# Interface mutations in a minibinder against an Acinetobacter SH3b domain-containing protein

The target was an SH3b domain-containing protein from Acinetobacter.

Target sequence: MTKPLLLTAFCLFSSSLYASPNCDRLAKIADDNGAIYGTKYSYTVKGPQGYRSYFHTAPSEQCKIKNVFIIPKDSVIAYQEFKNENELWLYVMYIGKNGVDTEGWVKAKDFKVSGRISPD

Starting binder: QLPWSLIRRYLFSDDDPDPDAQAEELYRLMLERYRNGGVSAEKDAILRREFLGYYERNYGPMPDSVDYERKYRRFLGFAEFLLRKALRRLAEQQ

Here is the predicted structure of the unmutated complex.
């Protein structure tokens, strides 16, 4: 229970206090202008053992959340996409087995489509 | 634009009997849930009916093999995502 508890525990509000003003503005732009997916697709982290796909507060390398990541074979639901920094970014929800959920921006290149949400 | 416009667009179709009224109802339930950290069991049952309608319109009857509770959590997550966008847009009109 180390990773999911640390990501979502009592620190949820406190951790977000350090987001830079530029990341907050970009997050708003992406939220307003990104293409909405709905609940169509499940995405799975690809890559070798030890690879980490980091969550970001906004779709930029500069907005990475320290120590908040998922690893190969972890799956997410993508809600929205936005192009920035010559990259496709996904706003995703990671639904933890312990009922602890994490959401944020990730790089689409870290993922493969792993199935349609329904009827799965 | 109405506060439930995103919910209407992404969670309902013209084939629903009264999609604007249904979207308004879902918006109000999701807003209550968001503000209060939950809803009554009666209102949760309404949300589950809305979820099942969404699922069946898009994918047909739900098979018994599907993890209903996980799919319901996904539906609520997306509905809340749309709600948060609607609330932010309303705040920006100030």
């Amino acid at each position: 229970m180390t990773k999911p508890l640390l990501l979502t525990a009592f620190c949820l509000f406190s951790s977000s206090l350090y987001a830079s003003p530029n990341c907050d503005r970009l997050a708003k732009i992406a939220d307003d202008n990104g293409a909405i997916y709905g609940t169509k697709y499940s995405y799975t982290v690809k890559g070798p053992q030890g690879y980490r796909s980091y969550f970001h507060t906004a779709p930029s390398e500069q907005c990475k959340i320290k120590n908040v990541f998922i690893i190969p074979k972890d799956s997410v639901i993508a809600y929205q996409e936005f192009k920035n920094e010559n990259e496709l970014w996904l706003y995703v929800m990671y639904i933890g087995k312990n009922g602890v959920d994490t959401e944020g921006w990730v790089k689409a290149k870290d993922f493969k489509v792993s199935g349609r949400i329904s009827p799965d | 634009q109405l506060p439930w416009s995103l919910i209407r667009r992404y969670l309902f179709s013209d084939d629903d009997p009264d999609p604007d009224a249904q979207a308004e109802e879902l918006y109000r339930l999701m807003l209550e849930r968001y503000r209060n950290g939950g809803v009554s069991a009666e209102k949760d049952a309404i949300l589950r009916r809305e979820f099942l309608g969404y699922y069946e319109r898009n994918y047909g009857p739900m098979p018994d093999s599907v993890d209903y509770e996980r799919k319901y959590r996904r539906f609520l997550g997306f509905a809340e995502f749309l709600l948060r966008k609607a609330l932010r847009r309303l705040a920006e009109q100030q």

All structures and binding effects here were predicted rather than measured, and experiments might disagree with them.

## Helix 4 and the neighboring helix 3 tyrosines

The first candidate changed the binder's phenylalanine 81 to isoleucine, lysine 85 to methionine and arginine 88 to lysine. Phe81 had rested against target Ile36, Tyr79, Gln80 and Tyr91, while both basic residues formed salt bridges with target Asp31. A large loss was predicted relative to the starting design, which remained the parent. No reliable complex emerged, perhaps because an aromatic surface and a charge pair were removed together.

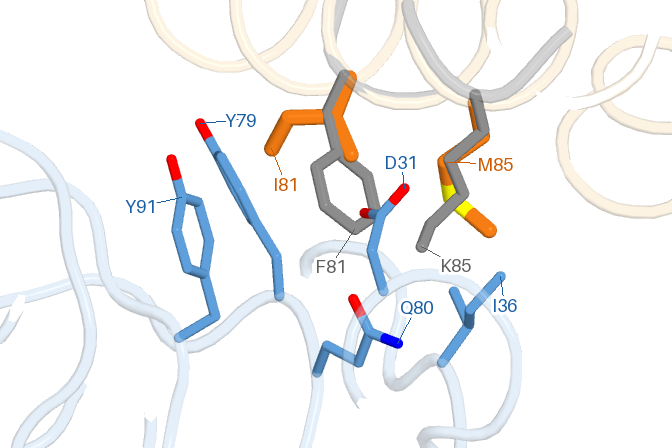
Phenylalanine 81 to isoleucine and lysine 85 to methionine overlaid on the parent's pose, with old side chains gray, new ones orange, and target residues including Asp31 and Tyr79 blue. These views use one predicted model apiece and draw its polar contacts as dashes; the text follows the consensus of the predictions, so the two can differ.

Tyrosine 59 to aspartate, phenylalanine 78 to valine and phenylalanine 81 to valine came next. Tyr59 had touched target Ser118, and Phe78 had covered target Ile36, Gly38, Thr39 and Tyr79 beside the Phe81 site. The candidate was predicted to bind far more weakly. Its placement was uncertain; two valines probably could not fill the space of two rings.

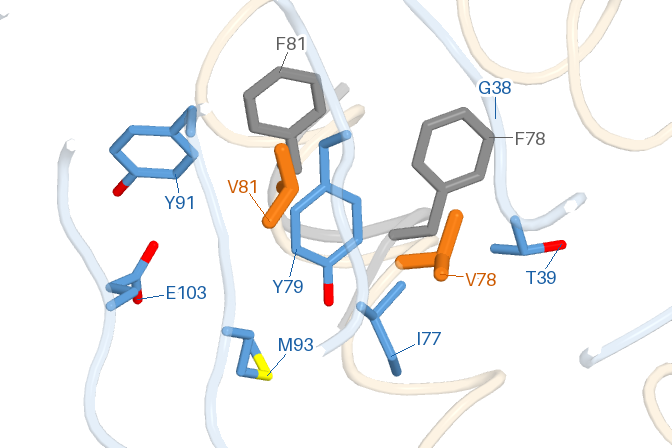
Phenylalanine 78 to valine and phenylalanine 81 to valine, with target Thr39, Tyr79 and Tyr91.

Another candidate combined lysine 71 to asparagine, phenylalanine 81 to methionine and arginine 88 to tyrosine. On the target, the original residues had engaged the Ile117 backbone, the Tyr79 patch and Asp31, respectively. The set was expected to hurt badly. Without a dependable pose, no single mutation could be blamed.

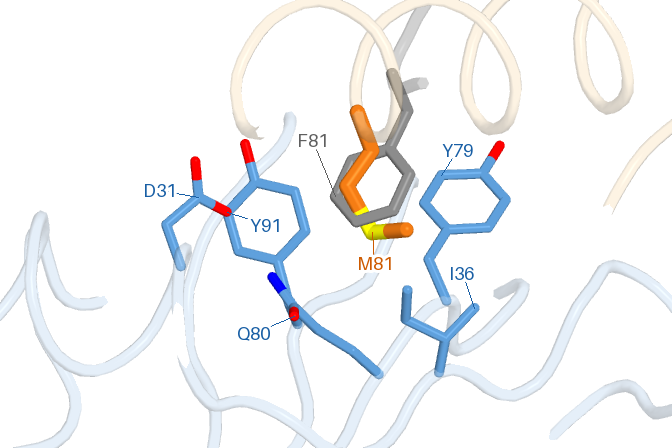
Phenylalanine 81 to methionine, with target Ile36, Tyr79, Gln80 and Tyr91.

Tyrosine 59 to threonine was paired with arginine 73 to leucine. Tyr59 had met target Ser118, while Arg73 lay against target Ile95 and paired with Asp101. The result was a large predicted loss. The binding arrangement was unresolved, leaving the cause open.

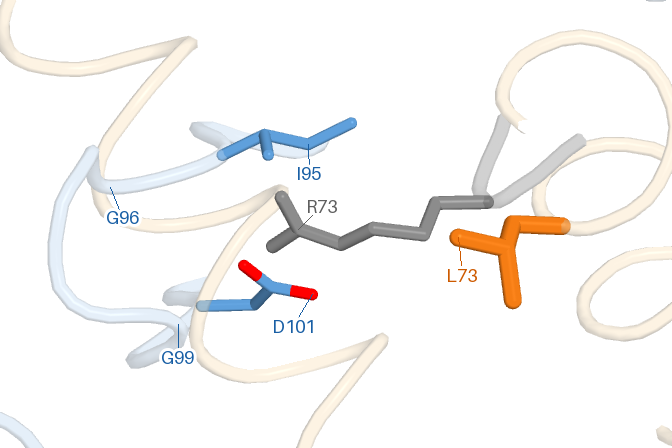
Arginine 73 to leucine overlaid on the parent's pose, with target Ile95 and Asp101.

## The flanking arginines and the aromatic patch

Tyrosine 55 to glutamate, arginine 70 to aspartate and arginine 84 to asparagine replaced residues that had, respectively, touched target Ser118, grazed Ile95 and paired with Glu103. Predicted binding was essentially unchanged, and the parent was retained. None of the new residues held a lasting contact, the binder shifted, and its Arg73 lost the bridge to target Asp101. These interactions therefore seemed dispensable here.

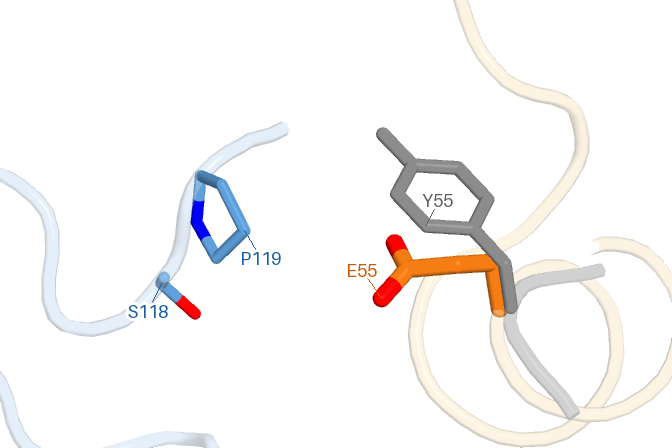
Tyrosine 55 to glutamate, with target Ser118 and Pro119.

Arginine 74 to lysine and arginine 84 to histidine altered the binder's partners for target Ile77 and Glu103. This pair was expected to hurt. Lys74 still reached Ile77, whereas His84 had no stable partner. Since the Glu103 bridge had just appeared dispensable, its absence did not readily explain the result.

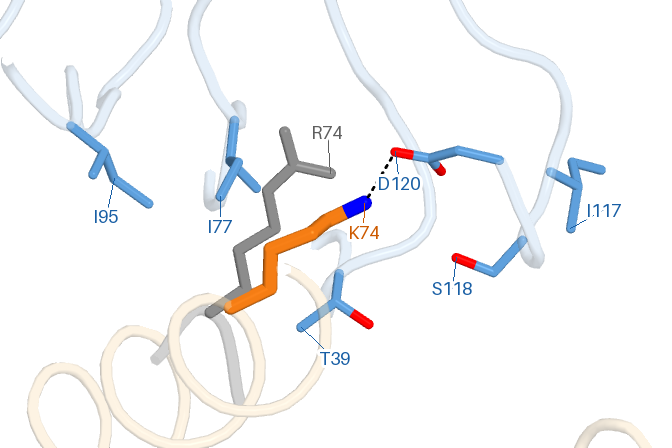
Arginine 74 to lysine, with target Ile77, Ile95 and Asp120.

Arginine 84 to lysine and arginine 88 to methionine changed the residues bridging to target Glu103 and Asp31. Much weaker binding was predicted. The binder could not be placed reliably, and removing the positive charge near Asp31 may have contributed.

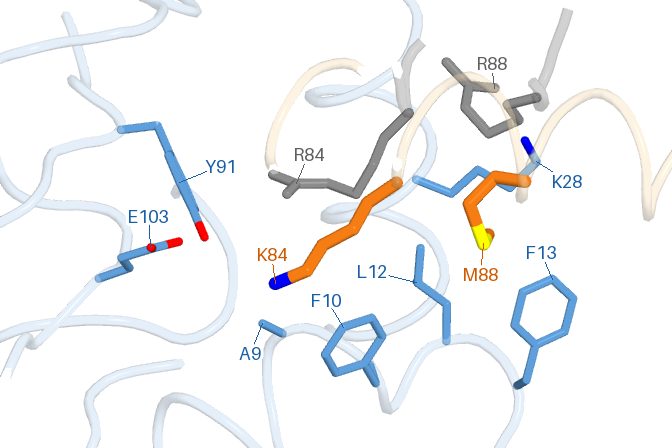
Arginine 84 to lysine and arginine 88 to methionine, with target Lys28, Tyr91 and Glu103.

The next candidate carried tyrosine 10 to glycine, tyrosine 59 to tryptophan and phenylalanine 81 to tryptophan, at positions facing target Ile36, Ser118 and the Tyr79 patch. It was predicted to bind about as well as the parent and was not adopted. Gly10 only skimmed the target, Trp59 reached target Ser118 and Pro119, and Trp81 kept the partners of Phe81. The patch apparently had room for a larger ring.

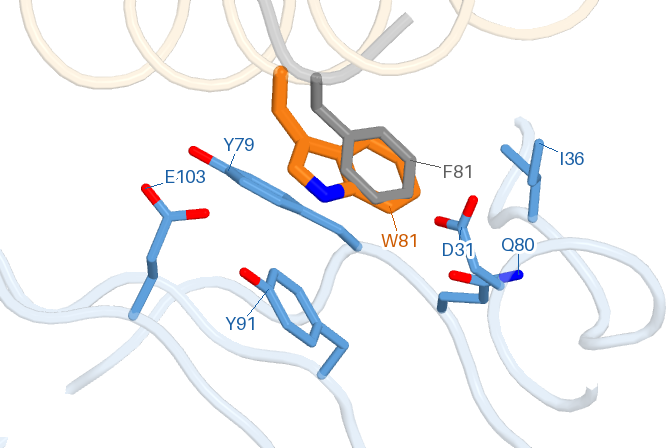
Phenylalanine 81 to tryptophan, with target Ile36, Tyr79, Gln80 and Tyr91.

Arginine 73 to tyrosine, at the contact with target Ile95 and Asp101, accompanied phenylalanine 81 to valine on the target's Tyr79 patch. A large predicted loss followed. No trustworthy complex formed, as with the earlier β-branched residues at position 81, which may suit both the helix and the patch poorly.

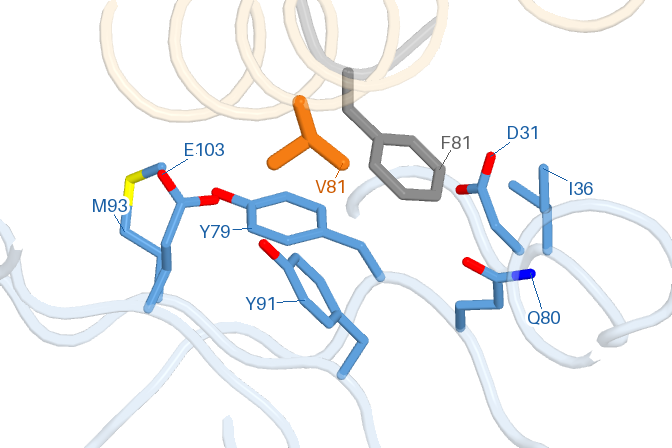
Phenylalanine 81 to valine, with target Ile36, Tyr79 and Tyr91.

Leucine 82 to valine was combined with arginine 88 to lysine. Leu82 had made no persistent contact, and Arg88 had paired with target Asp31. The candidate was predicted to bind more weakly. Lys88 preserved the bridge and helix 3 gained contacts with target Thr39, but binder Lys85 and Glu92 lost close packing with target Asp31 and Lys28. That end of helix 4 may have sat less snugly.

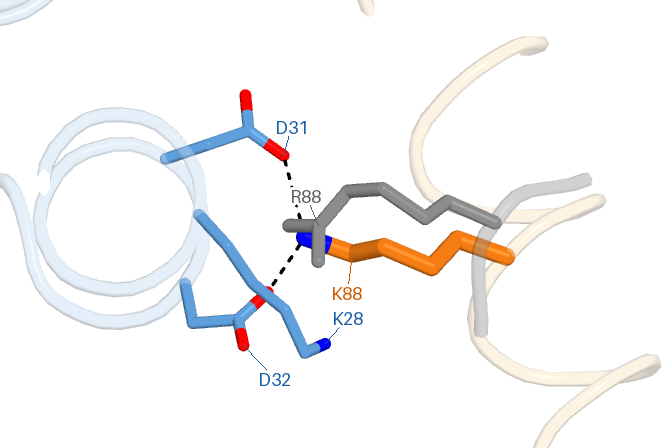
Arginine 88 to lysine, with target Lys28, Asp31 and Asp32.

## Binder position 73 and its neighbors

Tyrosine 59 to leucine, arginine 73 to leucine and phenylalanine 78 to tryptophan altered contacts with target Ser118, with Ile95 and Asp101, and with the surface around Gly38. Together they were expected to hurt severely. Leu59 met target Ile117, Leu73 only brushed Ile95, and Trp78 exchanged Ile36 and Gly38 for Tyr37 while keeping Thr39 and Tyr79. The larger ring possibly fitted this target loop less well.

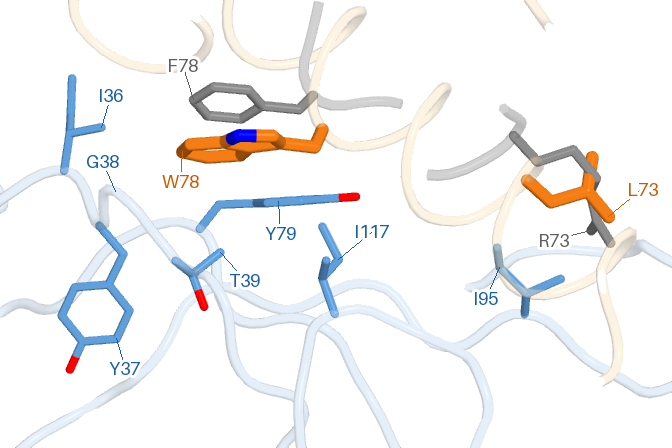
Phenylalanine 78 to tryptophan and arginine 73 to leucine, with target Tyr37, Thr39, Tyr79 and Ile95.

Tyrosine 10 to valine, lysine 71 to phenylalanine and arginine 73 to phenylalanine followed. The old residues had contacted target Ile36, the Ile117 backbone, and Ile95 and Asp101, respectively. Predicted binding fell sharply. No clear pose was obtained; rigid nonpolar rings may have been poor substitutes for two flexible hydrogen-bond donors.

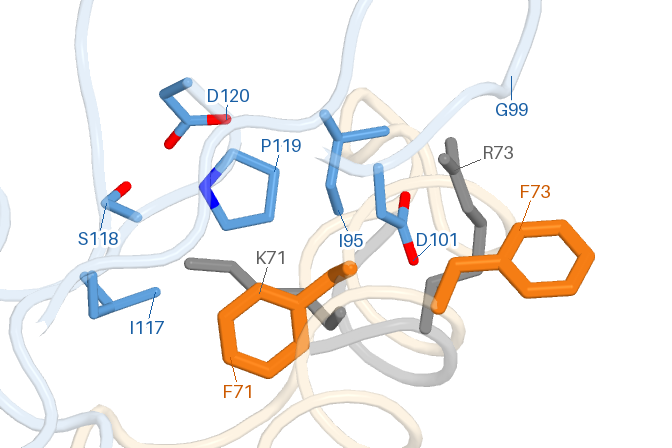
Lysine 71 to phenylalanine and arginine 73 to phenylalanine, with target Ile95, Asp101 and Ile117.

A further candidate joined tyrosine 59 to glutamate, arginine 73 to methionine and lysine 85 to asparagine. Tyr59 had faced target Ser118, Arg73 had met Ile95 and Asp101, and Lys85 had linked Asp31, Ile36 and Gln80. The predicted loss was large. The complex was poorly defined, but short, neutral asparagine seemed unlikely to reproduce the interactions of Lys85.

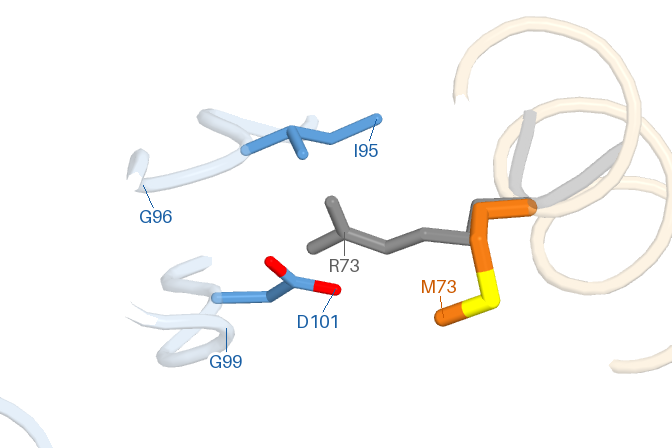
Arginine 73 to methionine overlaid on the parent's pose, with target Ile95 and Asp101.

Arginine 73 to methionine recurred alongside tyrosine 59 to alanine and arginine 89 to lysine. Arg73 had engaged target Ile95 and Asp101, Tyr59 had touched Ser118, and Arg89 had grazed Asp32. Little change was predicted, so the parent stayed. Ala59 met target Ile117, Met73 scarcely reached Ile95, and Lys89 held no partner. Methionine 73 alone was thus unlikely to explain the preceding loss.

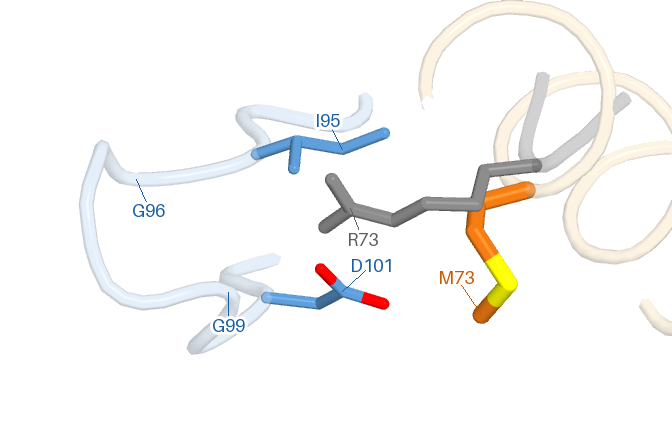
Arginine 73 to methionine, with target Ile95, Gly99 and Asp101.

## The target's strands and adjoining loops

Lysine 71 to glutamine was paired with phenylalanine 81 to methionine. Lys71 had hydrogen-bonded to the target's Ile117 backbone, and Phe81 had covered the Tyr79 patch. This candidate was predicted to bind far more tightly and became the parent. Gln71 bonded to the backbone of target Ser118 and Pro119, while Met81 lay against Ile36, Tyr79 and Gln80. Binder Tyr54 and Tyr59 gained contacts with target Thr39, although Glu92 lost its bridge to target Lys28. A flexible methionine and new backbone bonds may have improved the seating, but neither mutation was tested alone.

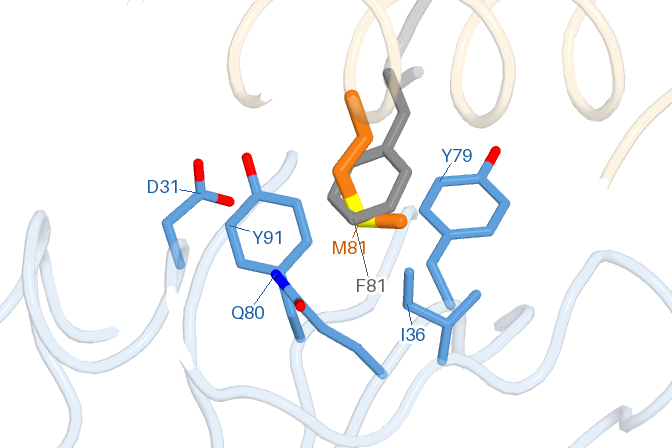
Phenylalanine 81 to methionine, with target Ile36, Tyr79, Gln80 and Tyr91.

The new parent received tyrosine 54 to phenylalanine, glutamine 71 to glycine and lysine 85 to methionine. These side chains had hydrogen-bonded to target Thr39, to Ser118 and Pro119, and to Asp31 and Gln80. The combination was expected to hurt greatly. No convincing arrangement was found, plausibly because polar anchors were removed across the interface.

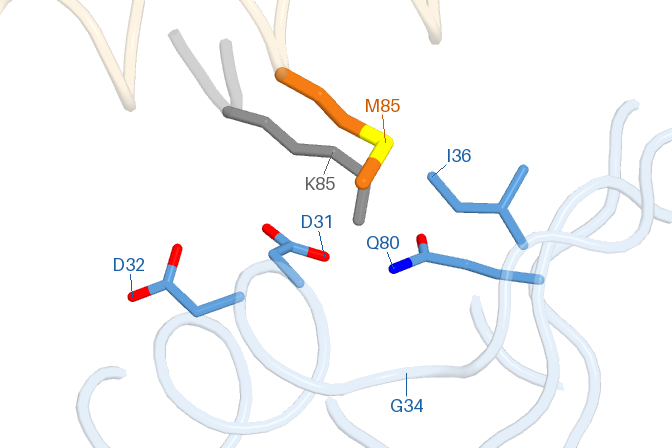
Lysine 85 to methionine, with target Asp31, Ile36 and Gln80.

Tyrosine 59 to phenylalanine, proline 63 to alanine and arginine 74 to tyrosine were introduced together. In the parent, Tyr59 bonded to target Thr39 and touched Lys40 and Ile117, Pro63 had no stable partner, and Arg74 lay on target Ile77 and Ile95. A predicted gain made this candidate the parent. Phe59 retained Lys40 and Ile117, and binder Tyr54 gained a bond to the Thr39 backbone. Tyr74 added target Met93 and Pro119 to its predecessor's contacts, suggesting that a ring suited this nonpolar surface better than a charge.

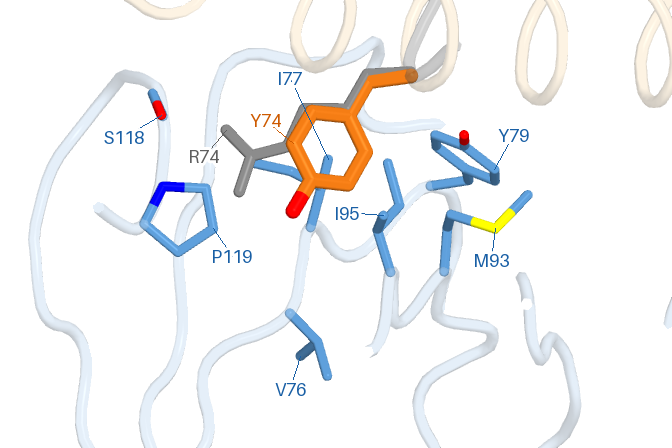
Arginine 74 to tyrosine, with target Ile77, Met93, Ile95 and Pro119.

Phenylalanine 78 to threonine and arginine 88 to alanine were then made in that parent. Phe78 had covered target Ile36, Gly38, Thr39 and Tyr79, and Arg88 had bridged to Asp31 and Asp32. Far weaker binding was predicted. The binder shifted, Thr78 kept only Thr39, and Ala88 had no lasting contact. Both side chains were probably too short to replace the originals.

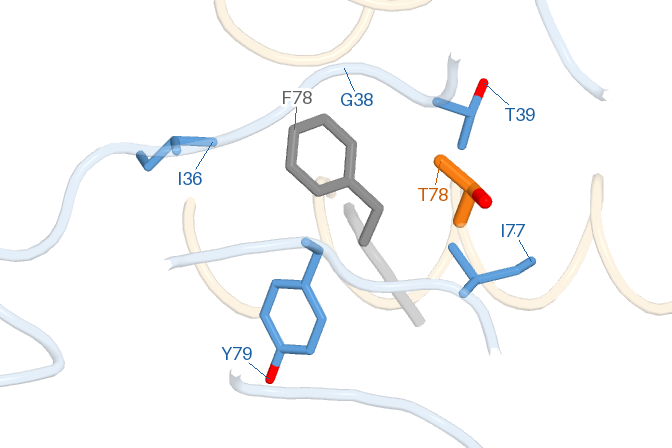
Phenylalanine 78 to threonine, with target Ile36, Gly38, Thr39 and Tyr79.

## The whole interface

The best design carried tyrosine 59 to phenylalanine, proline 63 to alanine, lysine 71 to glutamine, arginine 74 to tyrosine and phenylalanine 81 to methionine. It was predicted to bind far more tightly than the starting binder, through a confidently modelled interface.

Final binder: QLPWSLIRRYLFSDDDPDPDAQAEELYRLMLERYRNGGVSAEKDAILRREFLGYYERNFGPMADSVDYERQYRYFLGFAEMLLRKALRRLAEQQ

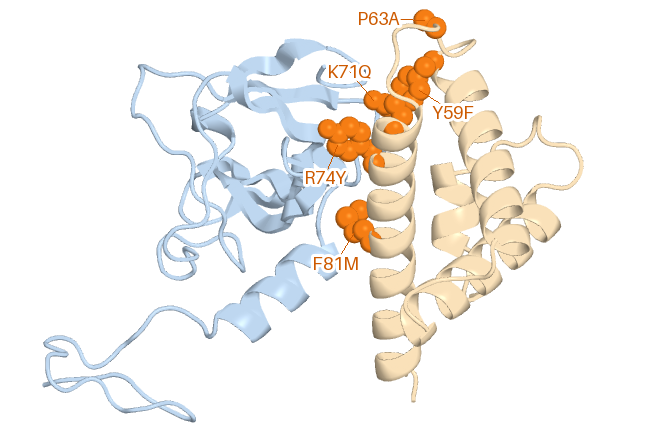
The final complex, with the target pale blue, the binder pale orange and side chains that differ from the start as orange spheres.

The predictions favored a nonpolar center on binder helix 4: Tyr74 over target Ile77, Met93 and Ile95, Phe78 between the target's Ile36 loop and Tyr79, and Met81 against target Tyr79, Gln80 and Tyr91. Around it, they favored hydrogen bonds from binder Tyr54 to target Thr39 and from Gln71 to the target's Ser118 loop, plus long positive side chains, Lys85 and Arg88, facing target Asp31. Binder positions 59, 73 and 84 tolerated some substitutions, with phenylalanine retained at 59 and arginine at the other two.

Because mutations always came in groups, individual preferences remained inferences. Within that limit, the predictions argued against valine, threonine or tryptophan at binder position 78, β-branched residues at 81, acidic residues at 59, leucine or aromatic residues at 73, and every tested replacement of Lys85 or Arg88.